# A minibinder for a regulatory protein from Methanosarcina barkeri

The starting design is a 65-residue, three-helix minibinder that lies against a helical face of its target, a regulatory protein from Methanosarcina barkeri. All structures and binding effects here are computed, not measured.

Target sequence: MEKALEIASNIQSDYSRSSALSSLVPHFDGHRKAEFMEKALEIASNIQSDYSRAKALCFILSLMRNSPVNKLYFLWRRIIQILKEDTRSNLLSNIITLIPIMNDLGGDETLFEISRAIIDVSNWFP

Starting design: PSRREIRRDAVRFWRELLEFAREAAPEKPLLWRLVVEAGRALEREGSSAIPRLMAELPRVVAADS

The two are predicted to dock like this:
């Protein structure tokens, strides 16, 4: 495990490094799990491409989907705050990238709610 | 907070992002089209639509740039 951590930490690409570190998180418990999650979040939040950043952040969320709901929601809120700092045009791809996470948070009922929201907003008009 | 409250809050935040991002539709028309398609596909197919939407996203991102 420590050797896998060392190898993952030395990956040059921010996206690949965040993904590799994130994939290790489920193999730890307690403080080590939280520590590596925080490190993966920090690396992912610094990814310059908005598409790659959203993918990395959503990957972290997907790995934590079996966590207690309050922890998953707290992580969700942190990630959404990072994504809200993007420009409006960058947020369009984030909307779609987040859909698998919405499924993880609330299943079919949540997917139905977001489908209705999209259709409603697409019909907005002045 | 209860599980239902957390789900409701998550949907509310996601919708805020959607409303904020809608203003970019003229700048990225293919991405907006994919967002609208996602809404319709989720209504019709539920979670079964997700792999197709995720596979389409990189191509559409490149096409709109």
């Amino acid at each position: 495990m420590e050797k896998a951590l060392e190898i993952a930490s030395n990956i040059q690409s921010d996206y690949s490094r965040s993904s590799a570190l994130s994939s290790l998180v489920p193999h730890f418990d307690g403080h080590r799990k939280a520590e590596f999650m925080e490190k993966a979040l920090e690396i992912a939040s610094n990814i310059q491409s908005d598409y790659s950043r959203a993918k990395a952040l959503c990957f972290i969320l997907s790995l934590m989907r079996n966590s207690p709901v309050n922890k998953l929601y707290f992580l969700w809120r942190r990630i959404i705050q990072i994504l809200k700092e993007d420009t409006r045009s960058n947020l369009l791809s984030n909307i779609i990238t987040l859909i698998p996470i919405m499924n993880d948070l609330g299943g079919d009922e949540t997917l139905f709610e977001i489908s209705r929201a999209i259709i409603d907003v697409s019909n907005w008009f002045p | 907070p209860s599980r239902r409250e957390i789900r409701r809050d998550a949907v509310r935040f996601w919708r805020e992002l959607l409303e904020f991002a809608r203003e970019a539709a003229p700048e990225k028309p293919l991405l907006w089209r994919l967002v609208v398609e996602a809404g319709r596909a989720l209504e019709r197919e539920g979670s079964s639509a997700i792999p197709r939407l995720m596979a389409e996203l990189p191509r559409v991102v490149a096409a709109d740039s």

Binder helix 1 runs from target Tyr73 to Trp124, setting its own Trp14 and Leu18 against target Ile95 and Ile118. Helices 2 and 3 cover target Ile96, Ile99 and Leu111. Each step makes one mutation in the working design, the best binder so far.

## Along helix 1

Problem: Is the Trp14→Phe version a better binder than the starting design?

Solution: No, they are predicted to be on par. Phenylalanine gives up contact with target Trp76 and a hydrogen bond to the Ile95 backbone, but still meets Ile95, Leu98, Met102, Ile114 and Ile118. A smaller ring seems sufficient for this nonpolar patch.

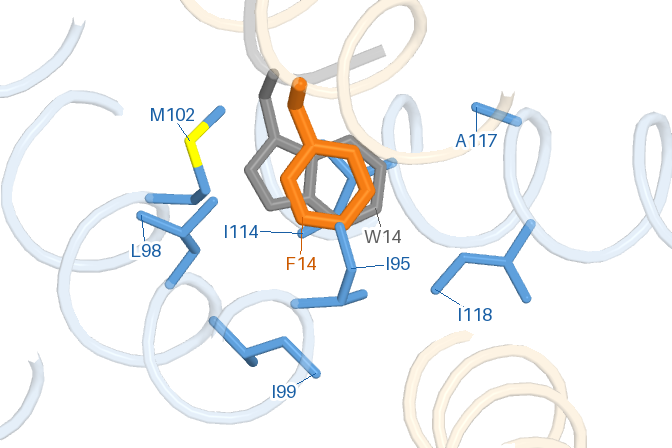
Trp14→Phe, with the old side chain gray, the new one orange, and target residues including Ile95, Met102 and Ile114 blue. These views use one predicted model apiece and draw its polar contacts as dashes; the discussion ignores those that don't recur across predictions.

Problem: Which way does affinity move with Arg3→Gln?

Solution: Predicted affinity stays put. Arginine rests against target Val69, whereas glutamine only grazes Val69 and Leu105, suggesting that the original contact is worth little.

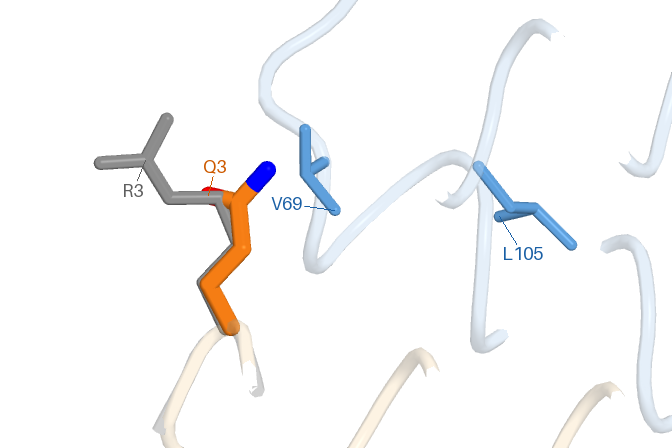
Arg3→Gln with target Val69 and Leu105.

Problem: Would the Ala10→Met variant bind better or worse than the working design?

Solution: Neither; modelled binding is about the same. Alanine touches target Tyr73 and Trp76, while methionine reaches Trp76, Met102 and Leu105. Losses elsewhere, including binder Glu23 against target Arg88, may offset the added reach.

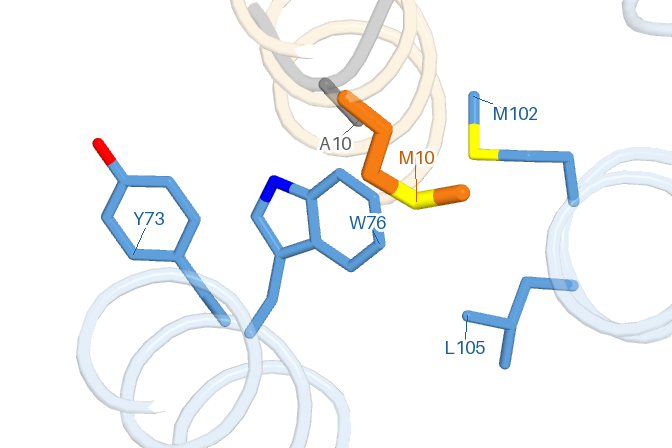
Ala10→Met with target Tyr73, Trp76, Met102 and Leu105.

Problem: Does Glu19→Tyr make a better binder?

Solution: No, the two are computed to be level. The side chain trades target Trp124 for Val121, and binder Arg15 loses its salt bridge to target Asp120. Contacts shift without an evident net benefit.

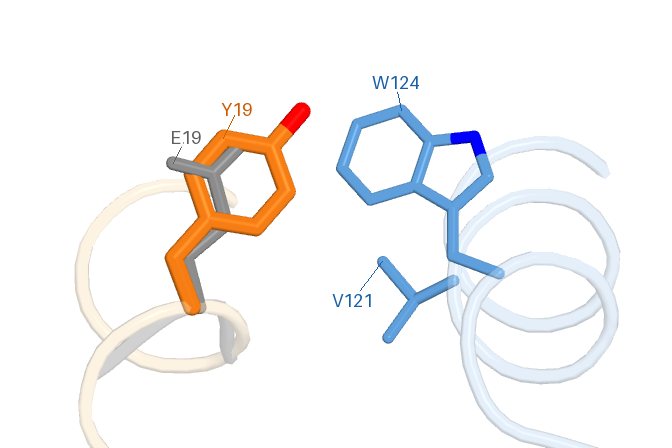
Glu19→Tyr with target Val121 and Trp124.

Problem: Where does Arg3→Ala take the affinity?

Solution: Nowhere, by prediction. Alanine lets go of target Val69 and finds no lasting partner. Like the glutamine result, this suggests that the arginine is dispensable.

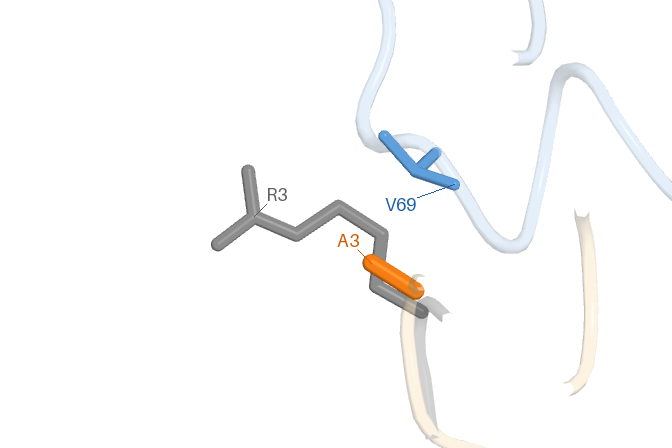
Arg3→Ala with target Val69.

Problem: Would Glu27→Ala strengthen or weaken binding?

Solution: Binding is expected to stay about the same. At the end of helix 1, glutamate only brushes target Ser89, so alanine, which makes no steady contact, probably has little to lose.

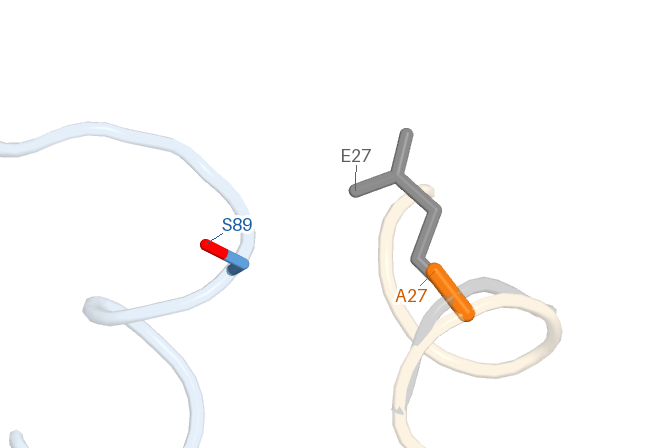
Glu27→Ala with target Ser89.

## Beside the target's C-terminal helix

Problem: Is the Glu43→Asp version better than the working design?

Solution: No, they are on par in the prediction. On binder helix 2, the shorter acid loses the salt bridge to target Arg116 and merely skims Phe112 and Ser115. A new hydrogen bond from the binder's Gly39 backbone to target Ser115 may compensate.

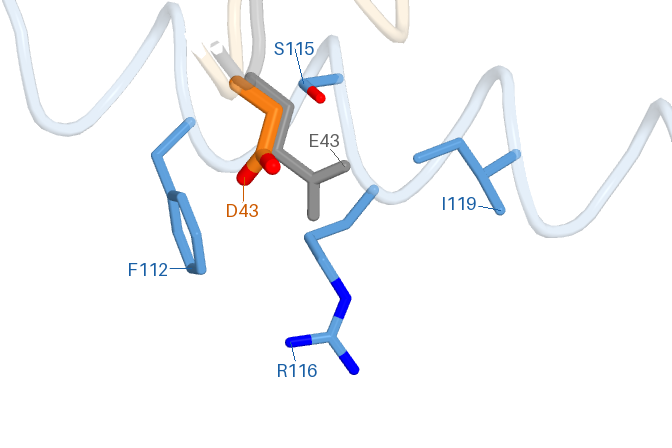
Glu43→Asp with target Phe112, Ser115 and Arg116.

Problem: In which direction does Glu43→Met move affinity?

Solution: Computed affinity holds steady. Methionine replaces the salt bridge with packing against target Phe112, Ser115 and Arg116. Both substitutions here give up the charge pair at no clear cost, so it appears optional.

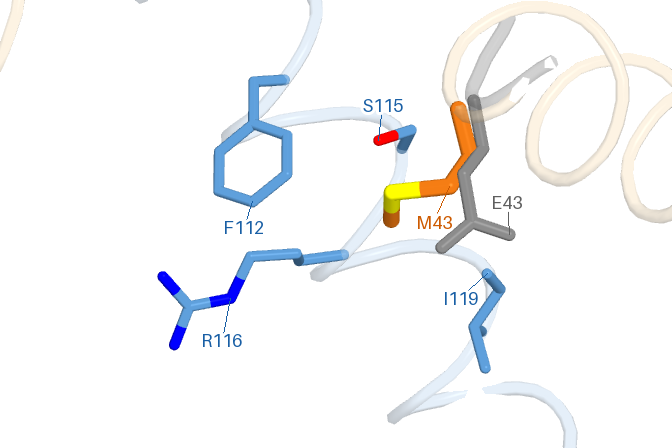
Glu43→Met with target Phe112, Ser115 and Arg116.

Problem: Would the Arg22→Lys variant bind better or worse?

Solution: About equally well, as modelled. Arginine lies against target Val121 and Trp124. Lysine preserves the charge, leaves Trp124 and adds a hydrogen bond to the Val121 backbone, apparently an even exchange. The working design is still the starting sequence.

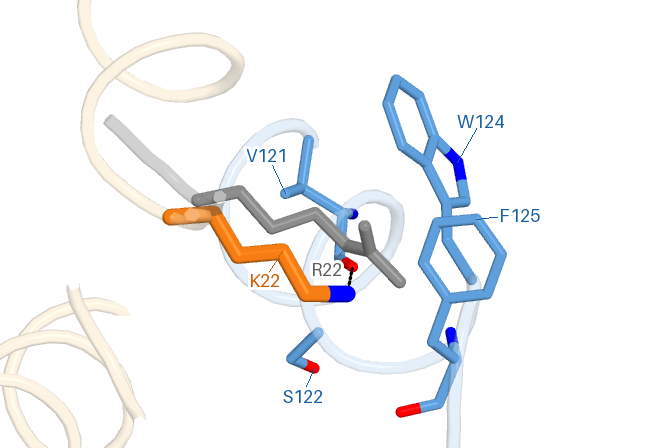
Arg22→Lys with target Val121, Ser122, Trp124 and Phe125.

## The nonpolar surface around target Met102 and Leu111

Problem: Does Ala10→Val give a better binder?

Solution: Yes, it is predicted to bind better, and Val10 joins the working design. Where alanine meets target Tyr73 and Trp76, valine meets Trp76, Met102 and Leu105, and binder Ile6 shifts onto target Leu105 too. Methionine reaches the same residues as valine without benefit, so those contacts alone do not explain the gain. Valine's compact, branched shape may fit the space better.

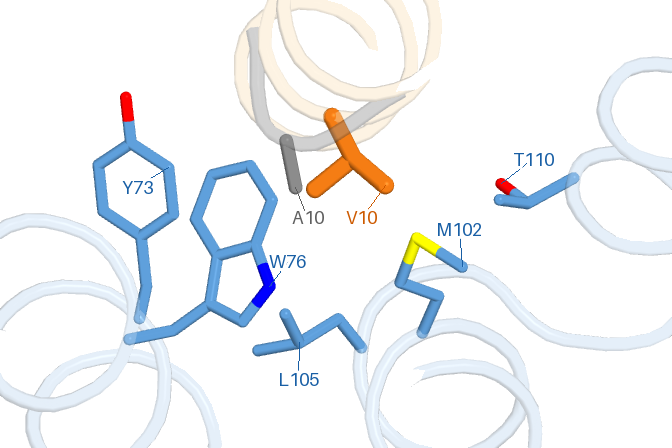
Ala10→Val with target Tyr73, Trp76, Met102 and Leu105.

Problem: Which way does affinity go with Leu42→Glu?

Solution: Downward, by prediction, so Leu42 stays. Leucine sits against target Ile99 and Leu111, whereas glutamate keeps Leu111 but exchanges Ile99 for Ser115. The likely cost is placing a charge on a greasy surface without a positive partner.

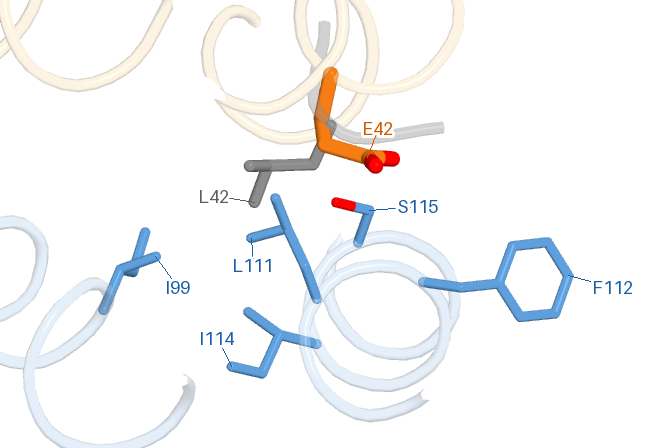
Leu42→Glu with target Ile99, Leu111 and Ser115.

Problem: Would the Gly39→Trp variant bind better or worse than the working design?

Solution: Far worse in the prediction, and Gly39 is retained. Glycine lies just within reach of target Ser115, Ile118 and Ile119. Tryptophan presses against Ile99, Met102, Leu111, Ile114, Ser115 and Ile118, and its backbone hydrogen-bonds to Ser115. Much of that surface already serves binder Trp14, which loses target Ile99 and its hydrogen bond to the Ile114 backbone. The added contacts probably reflect crowding of an occupied space.

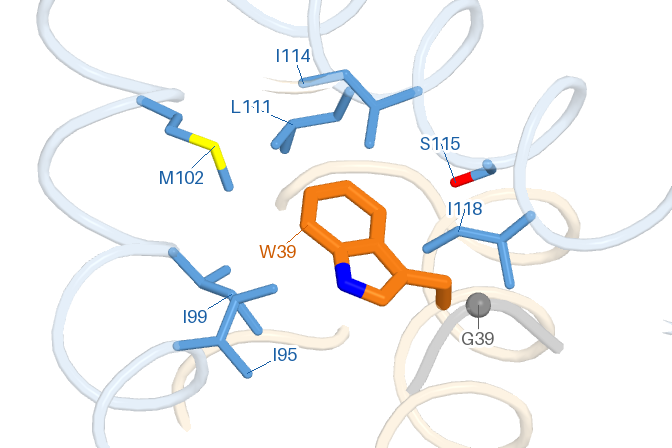
Gly39→Trp with target Ile99, Met102, Leu111, Ile114, Ser115 and Ile118.

Problem: Is the Trp14→Thr version a better binder?

Solution: No, their computed binding is comparable, and Trp14 remains. In the working design, tryptophan touches target Ile95, Ile99, Met102, Ile114 and Ile118, while threonine holds only Met102 and Ile114. Binder Leu17 picks up target Ile95, which may partly explain why so much bulk can go.

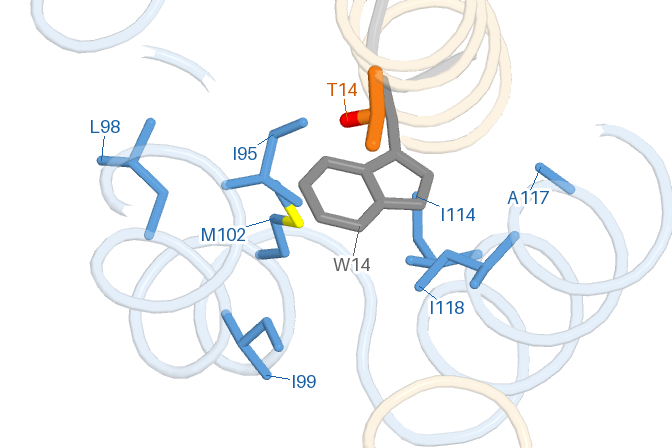
Trp14→Thr with target Ile95, Ile99, Met102, Ile114 and Ile118.

## The flanks of the nonpolar surface

Problem: In which direction does affinity move with Phe13→Asp?

Solution: Predicted affinity moves upward, and Asp13 is carried forward with Val10. Phenylalanine leans on target Trp76, Arg77 and Ile80. Aspartate still touches Trp76 and Ile80, and adds a hydrogen bond to Trp76 and a salt bridge to Lys84. With an indole NH and a positive charge nearby, this part of the target seems well suited to a carboxylate.

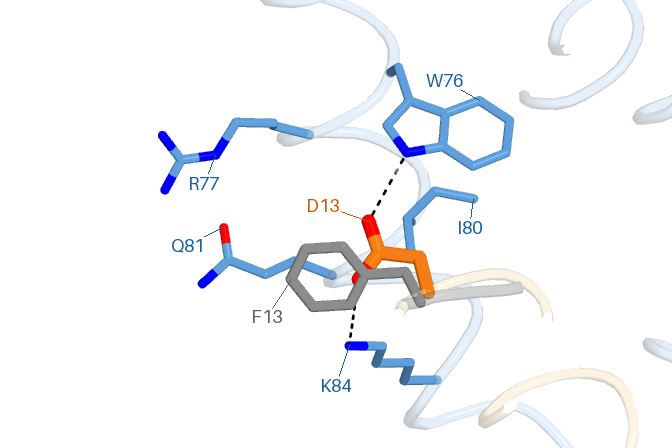
Phe13→Asp with target Trp76, Arg77, Ile80 and Lys84.

Problem: Would Val36→Asn help or hinder binding?

Solution: Neither, according to the prediction, so Val36 stays. Valine lightly touches target Ile118 and Ser122, and asparagine forms a hydrogen bond to Ser122. That bond may do little more than replace one with water.

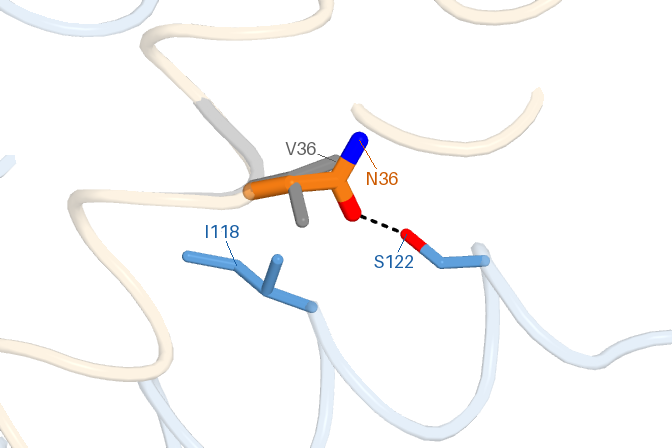
Val36→Asn with target Ile118 and Ser122.

Problem: Does Asp13→Leu improve on the working design?

Solution: No, it is modelled as a poorer binder, and Asp13 is kept. Leucine preserves the packing against target Trp76 and Ile80 but cannot make the hydrogen bond or the salt bridge to Lys84. This supports the inference that aspartate's advantage lies in its polar interactions.

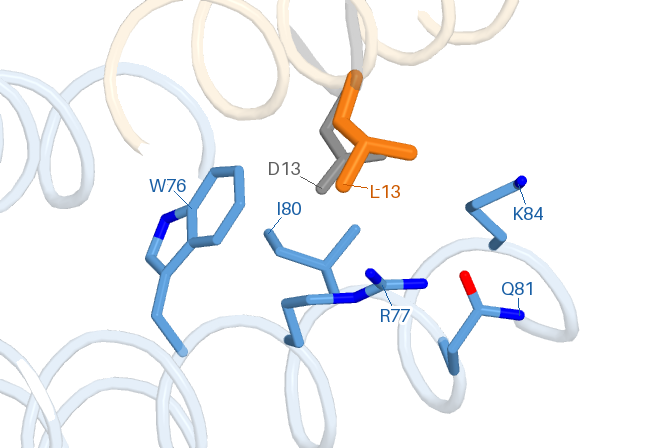
Asp13→Leu with target Trp76, Ile80 and Lys84.

Problem: How does affinity shift with Ala38→Gly?

Solution: It is expected to stay put, and Ala38 remains. Alanine scarcely reaches target Ile99 and Ile118, and glycine has no persistent contact. The methyl group seems to add little to the interface.

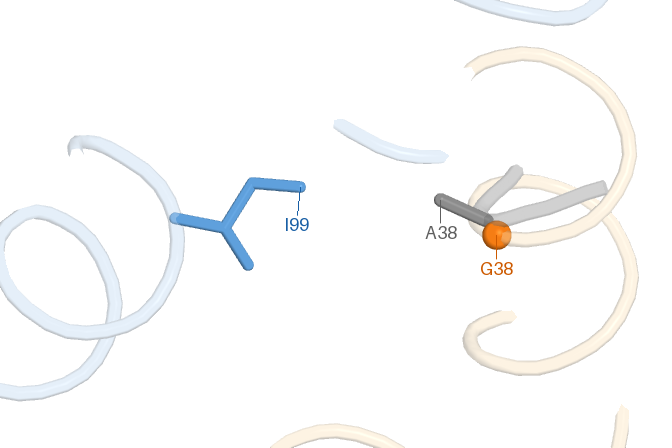
Ala38→Gly with target Ile99.

Problem: Would the Ile6→His variant bind better or worse?

Solution: Worse than the working design, as computed, so Ile6 stays. Isoleucine contacts target Tyr73 and Leu105. Histidine keeps Tyr73 and hydrogen-bonds to Asn70 but leaves Leu105, while binder Asp13 loses its packing against target Trp76. The new polar contact apparently fails to repay the lost packing.

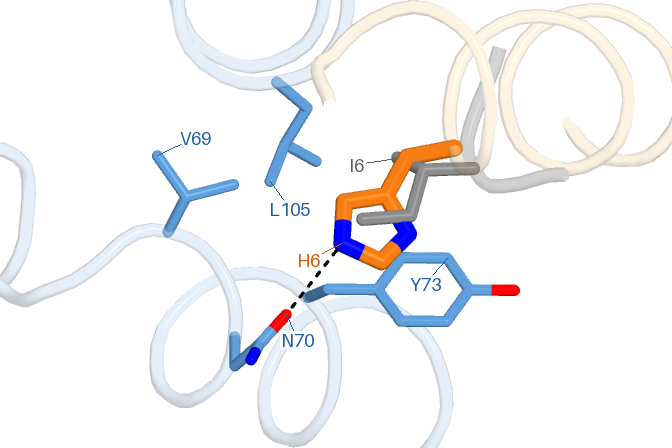
Ile6→His with target Val69, Asn70, Tyr73 and Leu105.

## The interface as a whole

The best design overall carries Ala10→Val and Phe13→Asp. It is predicted to bind far better than the starting design, and its interface is modelled with confidence.

Final design: PSRREIRRDVVRDWRELLEFAREAAPEKPLLWRLVVEAGRALEREGSSAIPRLMAELPRVVAADS

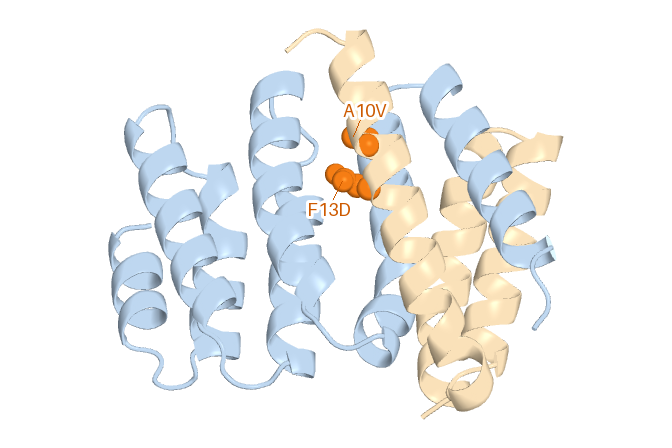
The whole final complex, with the target pale blue, the binder pale orange, and binder Val10 and Asp13 as orange spheres.

The predictions favor a binder that covers the target's nonpolar face with well-fitted side chains and pairs with the polar groups beside it. On helix 1, that means nonpolar isoleucine at position 6 against target Tyr73 and Leu105, compact valine at 10 against target Trp76, Met102 and Leu105, and aspartate at 13 facing target Trp76 and Lys84. On helix 2, they favor tiny glycine at 39 and nonpolar leucine at 42.

Binder position 14 is central yet accepts phenylalanine or threonine, and positions 3, 19, 22, 27, 36, 38 and 43 tolerate the mutations tried. Binder Leu18, Val35, Ile50 and Met54 also cover nonpolar surface, though their importance is untested. The predictions argue against a bulky ring at 39, an acid at 42, histidine at 6, and a purely nonpolar replacement for Asp13.